Nanobody design against an RNA-binding protein from Candidatus Cloacimonadota

Target sequence: MKRVGKILEKVIKDLGIYKRFNEQKSLLYWNESVGDRISGKTKPLYAKNGKLIVEVENNVWMNELSFLKPEIIKKINQKIGSNAIDDILFFLKRG

Starting nanobody, numbered sequentially rather than by an antibody scheme: QVQLVESGGGLVQPGRSLRLSCAASGYTISDDAMAWYRQAPGKQRELVASIRSDGRTYYADSVKGRFTISRDNGKNTVYLQMNSLKPEDTAVYYCNVVLGDYWGQGTQVTVSS

Folding the sequences together gives this model.
Amino acid sequence: MKRVGKILEKVIKDLGIYKRFNEQKSLLYWNESVGDRISGKTKPLYAKNGKLIVEVENNVWMNELSFLKPEIIKKINQKIGSNAIDDILFFLKRG
Amino acid sequence: QVQLVESGGGLVQPGRSLRLSCAASGYTISDDAMAWYRQAPGKQRELVASIRSDGRTYYADSVKGRFTISRDNGKNTVYLQMNSLKPEDTAVYYCNVVLGDYWGQGTQVTVSS
Repeated sequence: MKRVGKILEKVIKDLGIYKRFNEQKSLLYWNESVGDRISGKTKPLYAKNGKLIVEVENNVWMNELSFLKPEIIKKINQKIGSNAIDDILFFLKRG
Repeated sequence: QVQLVESGGGLVQPGRSLRLSCAASGYTISDDAMAWYRQAPGKQRELVASIRSDGRTYYADSVKGRFTISRDNGKNTVYLQMNSLKPEDTAVYYCNVVLGDYWGQGTQVTVSS
């Protein structure tokens, strides 16, 4: 009984760690996923609760990237190997 | 070896039309967003139009209503129909796999009276 509870608790903790780990991979795979041109105008900041937060240089890039959001999510998740990211939130540099 | 080859550019008078083609080889475009960019002399390369794998399209404000991007995945080809051409549309036009670094060599479009 007590041993089964500890095994289950470790499984739940490991799943939470894998979730955070896979979310953090989105930051590592950003440049590769969007290419050099886009990566030079963007900065991935952090990932939490399936959301990848990305700073964008200007409104022109924000509009273009918002249109491409489904394609970017698909490509990032393919590189991660799981559906770790379900949305990308874009914010302008300096507010 | 991945190649994107643009064609269909040329010299035309204002108000006329051109149709650009971008044929891909060594790469299957059906699952990727594709785009047309243009670069006028002395200016930075700018997005003209893009098309997602699901067929949804996006246009720069300067070309909306005049240009139409389309794709034929069976021919592994992307098109840009350019109507009502203006002198400010003069540029080298490039085909691109948007989320990758694959670019064509470009095709010149010159709109002059």

All structures and outcomes below were predicted by computation, and none was tested at the bench.

Trial 1. Ala33Pro with Arg56Lys was worth a look, because it improved predicted binding over the starting design. In CDR1, Ala33 had rested against the target's Glu71; proline kept that contact and also reached Leu68, a plausible partner for its nonpolar ring. In CDR2, Arg56 had only grazed the target's Phe67, whereas lysine settled against it. The binder's Tyr58 lost contact with target Asn63. Either swap could have supplied the gain, and both were carried forward in the new parent.

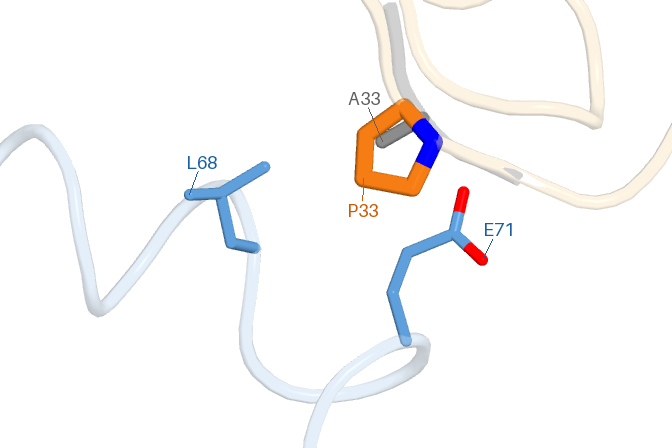
Ala33Pro beside target Leu68 and Glu71, with the old side chain in gray, the new one in orange and target residues in blue. Dashes in these pictures mark polar contacts in a single prediction; the text counts only contacts that most of the models share.

Trial 2. Pro33Ile with Tyr58Arg registered as a predicted regression from the parent. Isoleucine touched the same target residues as proline, Leu68 and Glu71. In CDR2, Arg58 kept the tyrosine's contact with target Phe67 and added a hydrogen bond to the backbone of Asn63. Elsewhere, the binder's Leu99 gained a backbone hydrogen bond with target Gly35, while framework Leu47 left target Glu64. These contacts did not explain the decline, and neither swap was kept.

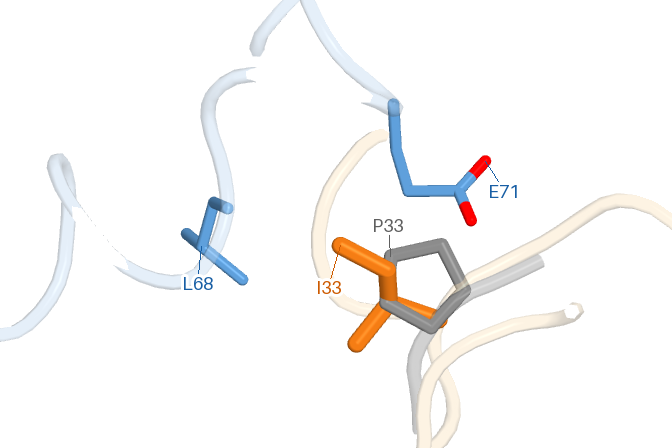
Pro33Ile with target Leu68 and Glu71.

Trial 3. In this binder, Arg52Trp with Tyr58Val sharply reduced predicted binding. Arg52, in CDR2, had hydrogen-bonded to the backbone of target Phe67 and lain against Phe67 and Glu71, while Tyr58 had also leaned on Phe67. The variant could not be placed reliably on the target, so its contacts were unknown. Changing both neighbours of Phe67 at once may have undone that patch. The parent stayed.

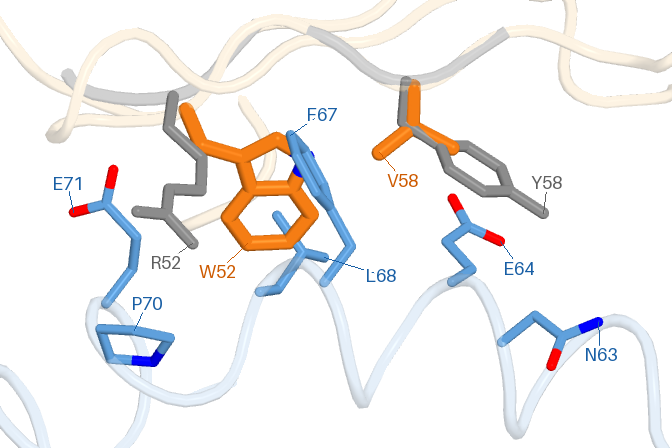
Arg52Trp and Tyr58Val laid onto the parent's pose, near target Asn63, Glu64, Phe67, Leu68, Pro70 and Glu71.

Trial 4. On this prediction, Ser53Lys with Leu99Ser made binding much weaker. Ser53, in CDR2, had held target Glu71 through both its backbone and its hydroxyl. Leu99, in CDR3, had nestled among target Val34, Glu71, Ile72 and Lys75. No dependable pose emerged for the variant. Serine was probably too small and polar to replace leucine against Val34 and Ile72, and lysine could not copy the short hydroxyl bond, but their effects could not be separated. Both were dropped.

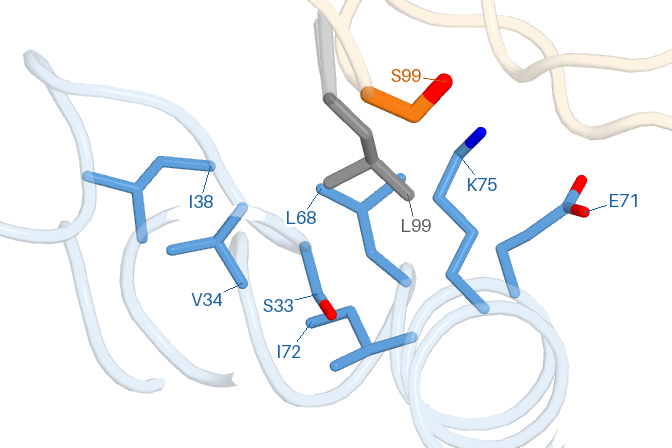
Leu99Ser laid onto the parent's pose, among target Ser33, Val34, Ile38, Leu68, Glu71, Ile72 and Lys75.

Trial 5. When it came to Ser50Asp with Gly100Lys, modelled binding got better. Ser50, in CDR2, had scarcely reached target Phe67; aspartate lay against both Phe67 and Glu64, although this brought two negative charges together. Position 100, in CDR3, had no lasting target contact as either glycine or lysine. The binder's Tyr58 regained target Asn63. Closer packing may have outweighed the repulsion, but the contacts gave no clear explanation. Both swaps entered the parent.

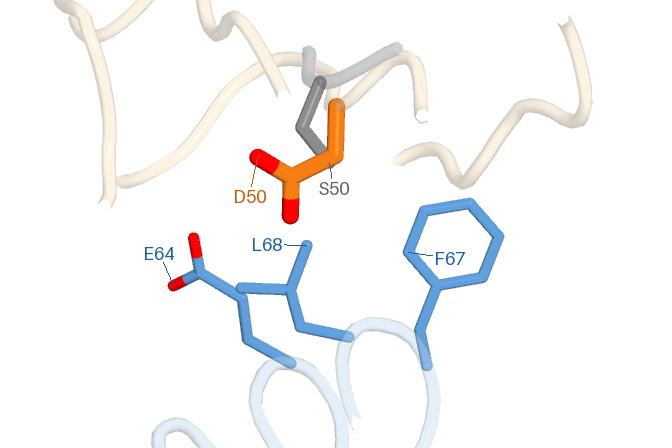
Ser50Asp with target Glu64, Phe67 and Leu68.

Trial 6. With Arg52Lys, the binder was expected to bind far less tightly. The arginine had bonded to the backbone of target Phe67 and pressed against Phe67 and Glu71, and with lysine the binder found no convincing placement. Since this lone swap preserved the positive charge, charge was evidently not enough. Arginine's flat guanidinium group probably combined packing and hydrogen bonding in a way that lysine's amine could not. Arg52 was retained.

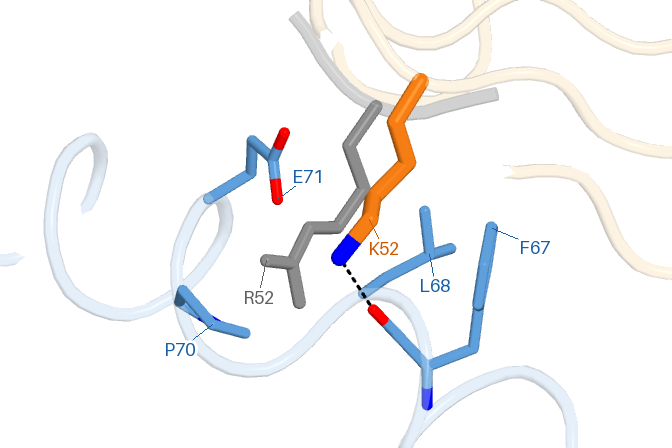
Arg52Lys with target Phe67, Leu68, Pro70 and Glu71.

Trial 7. Pro33Lys with Asp54Tyr was worth a look, because it severely impaired predicted binding. Pro33 had sat against target Leu68 and Glu71, while Asp54, in CDR2, had only brushed Glu71. The variant's pose was too uncertain to read. Removing an acid and adding a base near Glu71 might have seemed favorable, but the larger side chains may have crowded this stretch of helix. The parent was unchanged.

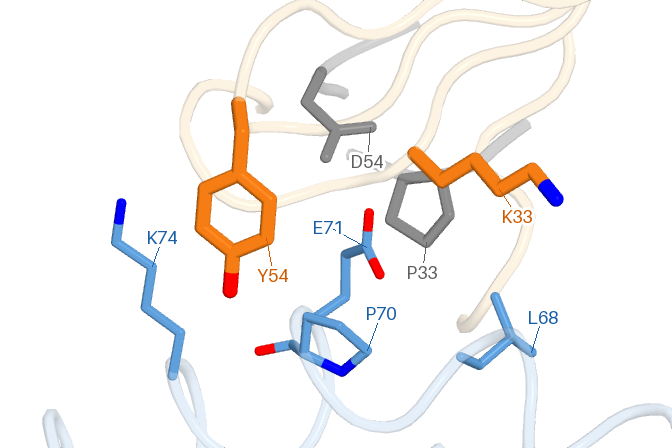
Pro33Lys and Asp54Tyr with target Leu68, Pro70, Glu71 and Lys74.

Trial 8. Tyr58Lys went down as a predicted improvement on the parent. Tyrosine had touched target Asn63 and Phe67; lysine kept Phe67 and formed a salt bridge with Glu64. Its long aliphatic stem and charged tip appeared to suit an aromatic ring beside an acid, although arginine had not made that bridge in trial 2. The gain came even though the binder's Tyr37 lost a hydrogen bond to Glu64, its Leu47 and Asp50 stopped packing there, and its Asp54 approached the like-charged target Glu71. Lys58 was carried forward.

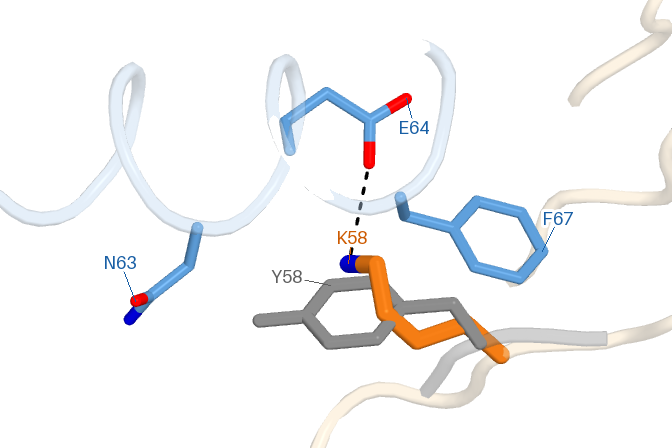
Tyr58Lys with target Asn63, Glu64 and Phe67.

Trial 9. In this binder, Arg52Phe greatly reduced modelled binding. In the current parent, Arg52 lay across target Phe67, Pro70 and Glu71 and still bonded to the Phe67 backbone. The phenylalanine variant had no trustworthy pose. Its ring offered a flat surface but no hydrogen-bond donor, suggesting that packing alone could not hold this site. The swap was discarded.

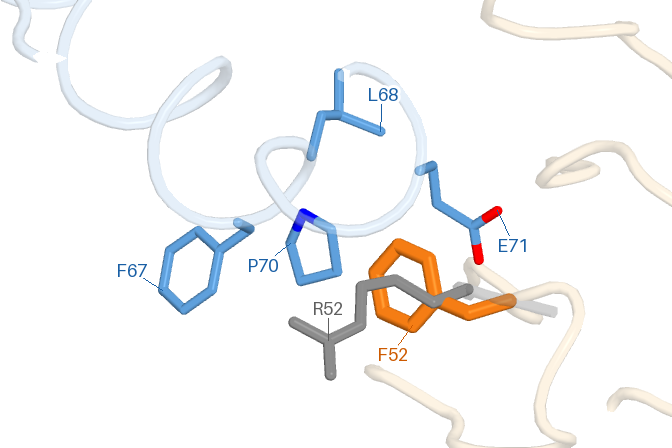
Arg52Phe with target Phe67, Leu68, Pro70 and Glu71.

Trial 10. On this prediction, Arg52Asn with Leu99Met made binding weaker. Asparagine preserved the hydrogen bond to the backbone of target Phe67 and the contacts with Phe67 and Glu71, but lost Pro70. Methionine kept leucine's contacts with target Val34, Ile72 and Lys75 and its backbone bond with Gly35, and added Glu71. The binder's Val98 also met target Leu68. A flat, hydrogen-donating amide may have partly imitated arginine, which would explain why the pose survived. The loss could have come from either swap, and neither was kept.

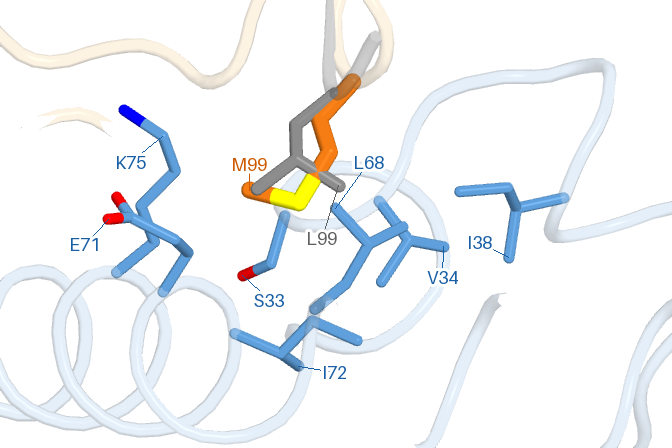
Leu99Met among target Ser33, Val34, Ile38, Leu68, Glu71, Ile72 and Lys75.

Trial 11. As for Arg52Tyr with Asn96Ser, predicted binding got far worse. Asn96, in CDR3, had made only glancing contact with target Arg37, whereas Arg52 had engaged Phe67, Pro70 and Glu71. No reliable complex was obtained. The earlier single swaps made position 52 the likelier cause, with a hydroxyl on an aromatic ring apparently no substitute for guanidinium. The parent stood.

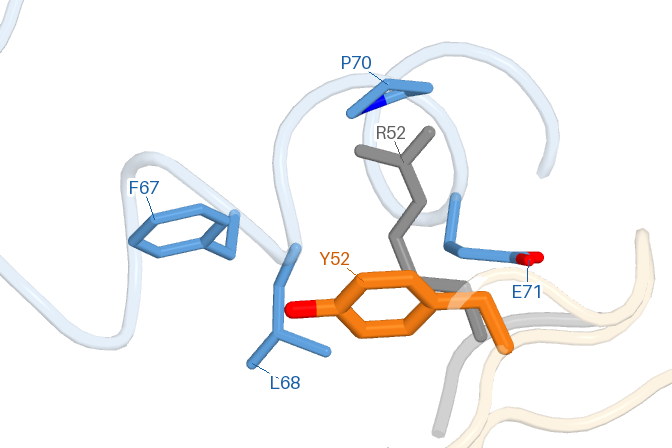
Arg52Tyr with target Phe67, Leu68, Pro70 and Glu71.

Trial 12. With Ser53Ala and Lys58Asn, the binder was expected to bind much less tightly. Ala53 kept the backbone hydrogen bond to target Glu71 but lacked the hydroxyl for the side-chain bond. Asn58 still touched target Phe67 but lost the salt bridge to Glu64. The packing that remained seemed unable to make up for weaker pairing with these target acids, though each swap's share was unknown. Both were rejected.

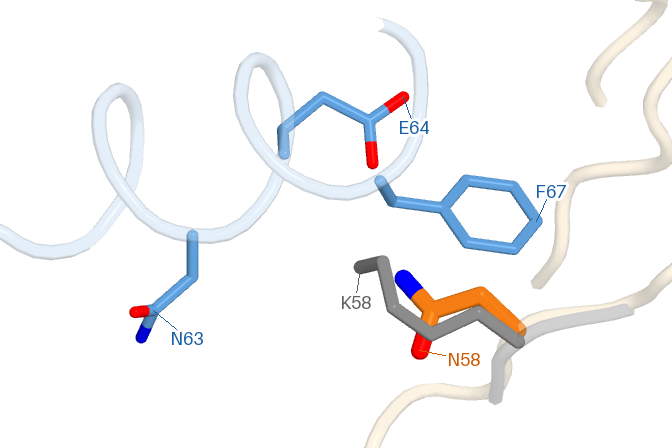
Lys58Asn with target Asn63, Glu64 and Phe67.

Trial 13. Met34Val with Asp50Ser was worth a look, because it hardly moved predicted binding. Position 34, in CDR1, had no consistent target contact before or after. Ser50 kept the contact with target Phe67 and removed the like charge beside Glu64. Meanwhile, the binder's Lys58 traded its Glu64 salt bridge for a hydrogen bond to the backbone of target Asn63, and its Val98 gained target Leu68. These changes may have cancelled out, and neither Asp50 nor the bridge looked indispensable. The parent was retained.

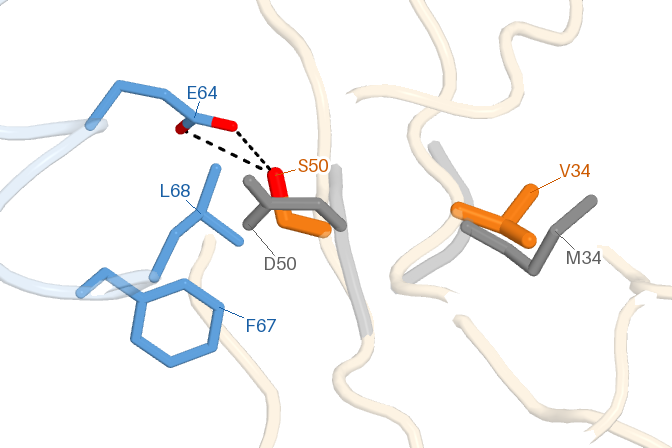
Asp50Ser and Met34Val, with target Glu64, Phe67 and Leu68.

Trial 14. Lys56Arg was logged as essentially no predicted change from the parent. Both side chains merely skimmed target Phe67, consistent with a tolerant position at the edge of the interface. This reversal hinted that Pro33 had mattered more in trial 1, although the surrounding sequence had since changed. Lys56 stayed.

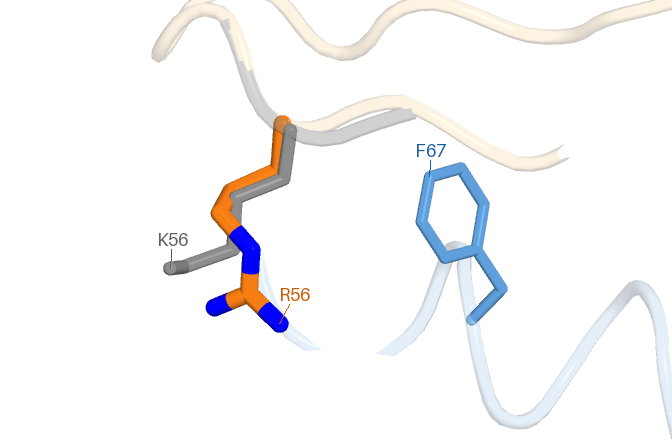
Lys56Arg with target Phe67.

Trial 15. In this binder, Asp32Gly with Lys58Val strongly reduced computed binding. Asp32, in CDR1, had formed a salt bridge with target Lys75; glycine lost it and only grazed Glu71. Val58 kept target Phe67 but gave up the bridge to Glu64. The binder's Arg52 also slipped off target Pro70, and its Lys100 came near the like-charged Lys75, though its Asp54 moved away from Glu71. The combined loss of charge pairing probably drove the decline. Neither swap went forward.

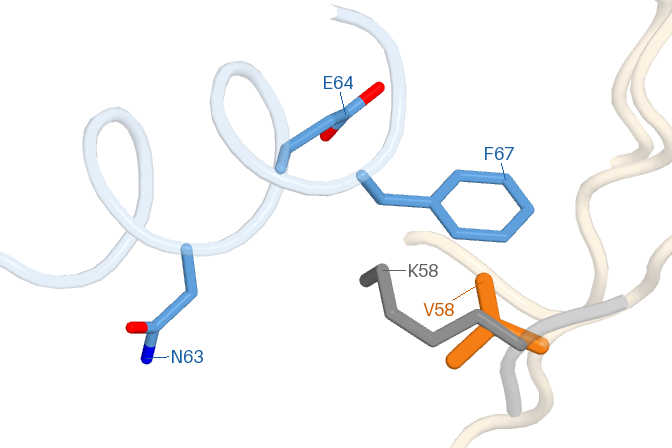
Lys58Val with target Asn63, Glu64 and Phe67.

Trial 16. On this prediction, Asp32Arg made binding far weaker. The salt bridge to target Lys75 disappeared, and the binder adopted a different pose, with Arg32 against target Ile17. In the original pose, arginine would have faced a positive charge, so this lone swap supported a preference for an acid at position 32. Asp32 was kept.

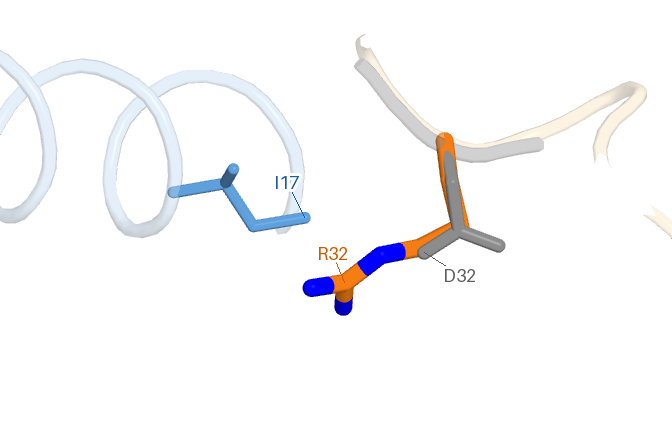
Asp32Arg near target Ile17, with the parent laid onto the variant's pose.

Trial 17. When it came to Pro33Ile with Val98Ala, modelled binding got much worse. Isoleucine again matched proline's contacts with target Leu68 and Glu71. In CDR3, Val98 had lightly touched target Val34, Ile38, Glu64 and Leu68, while alanine reached only Val34 and Ile38. The binder's Leu99 lost its backbone bond with target Gly35, and its Asp101 bonded to the backbone of target Asp36, bringing like charges together. A smaller residue may have let CDR3 shift, but Ile33 had also featured in the decline of trial 2. Both swaps were dropped.

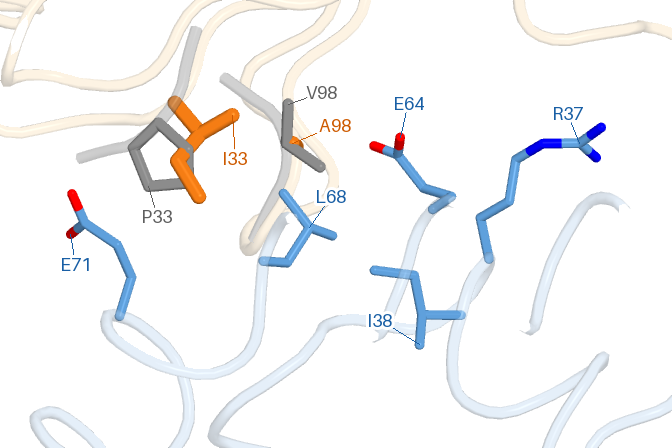
Pro33Ile and Val98Ala with target Arg37, Ile38, Glu64, Leu68 and Glu71.

The best design came from trial 8 and carried Ala33Pro, Ser50Asp, Arg56Lys, Tyr58Lys and Gly100Lys. It was predicted to bind far better than the starting nanobody, with a confidently modelled interface.

Final sequence: QVQLVESGGGLVQPGRSLRLSCAASGYTISDDPMAWYRQAPGKQRELVADIRSDGKTKYADSVKGRFTISRDNGKNTVYLQMNSLKPEDTAVYYCNVVLKDYWGQGTQVTVSS

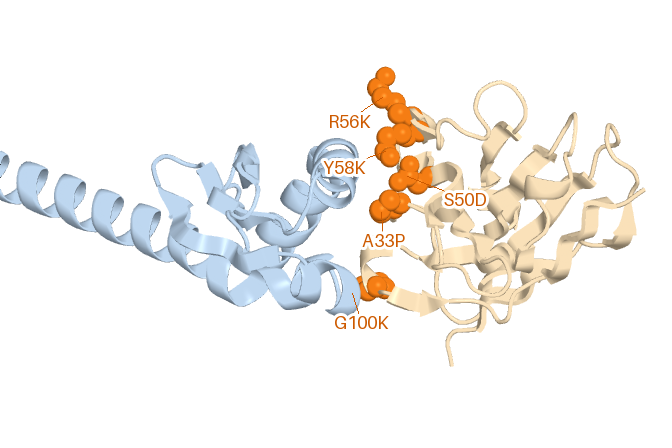
The final complex, with the target in pale blue, the binder in pale orange and side chains differing from the start as orange spheres.

Against this target, the predictions favored a binder anchored on the helix running from Glu64 to Lys75. The clearest preferences, each supported by single swaps, were arginine at binder position 52 to cover target Phe67 and Pro70 and bond to the Phe67 backbone, an acid at 32 facing target Lys75, and lysine at 58 beside target Phe67 and Glu64. Paired swaps suggested keeping a compact proline at 33 against target Leu68, a small hydroxyl at 53 for target Glu71, valine at 98, and a hydrophobic leucine at 99 against target Val34 and Ile72. In the final model, the binder's Asp31 also paired with target Lys74, and its Tyr37, Asp101 and Trp103 met target Arg37, but these positions were never varied.

Binder positions 34, 50 and 56 appeared tolerant of the modest swaps tried. The predictions argued against replacing Arg52, even with lysine or an aromatic residue, and against a positive charge at 32. More tentatively, they disfavored larger residues at 33, short side chains at 58, and shrinking the hydrophobic residues of CDR3.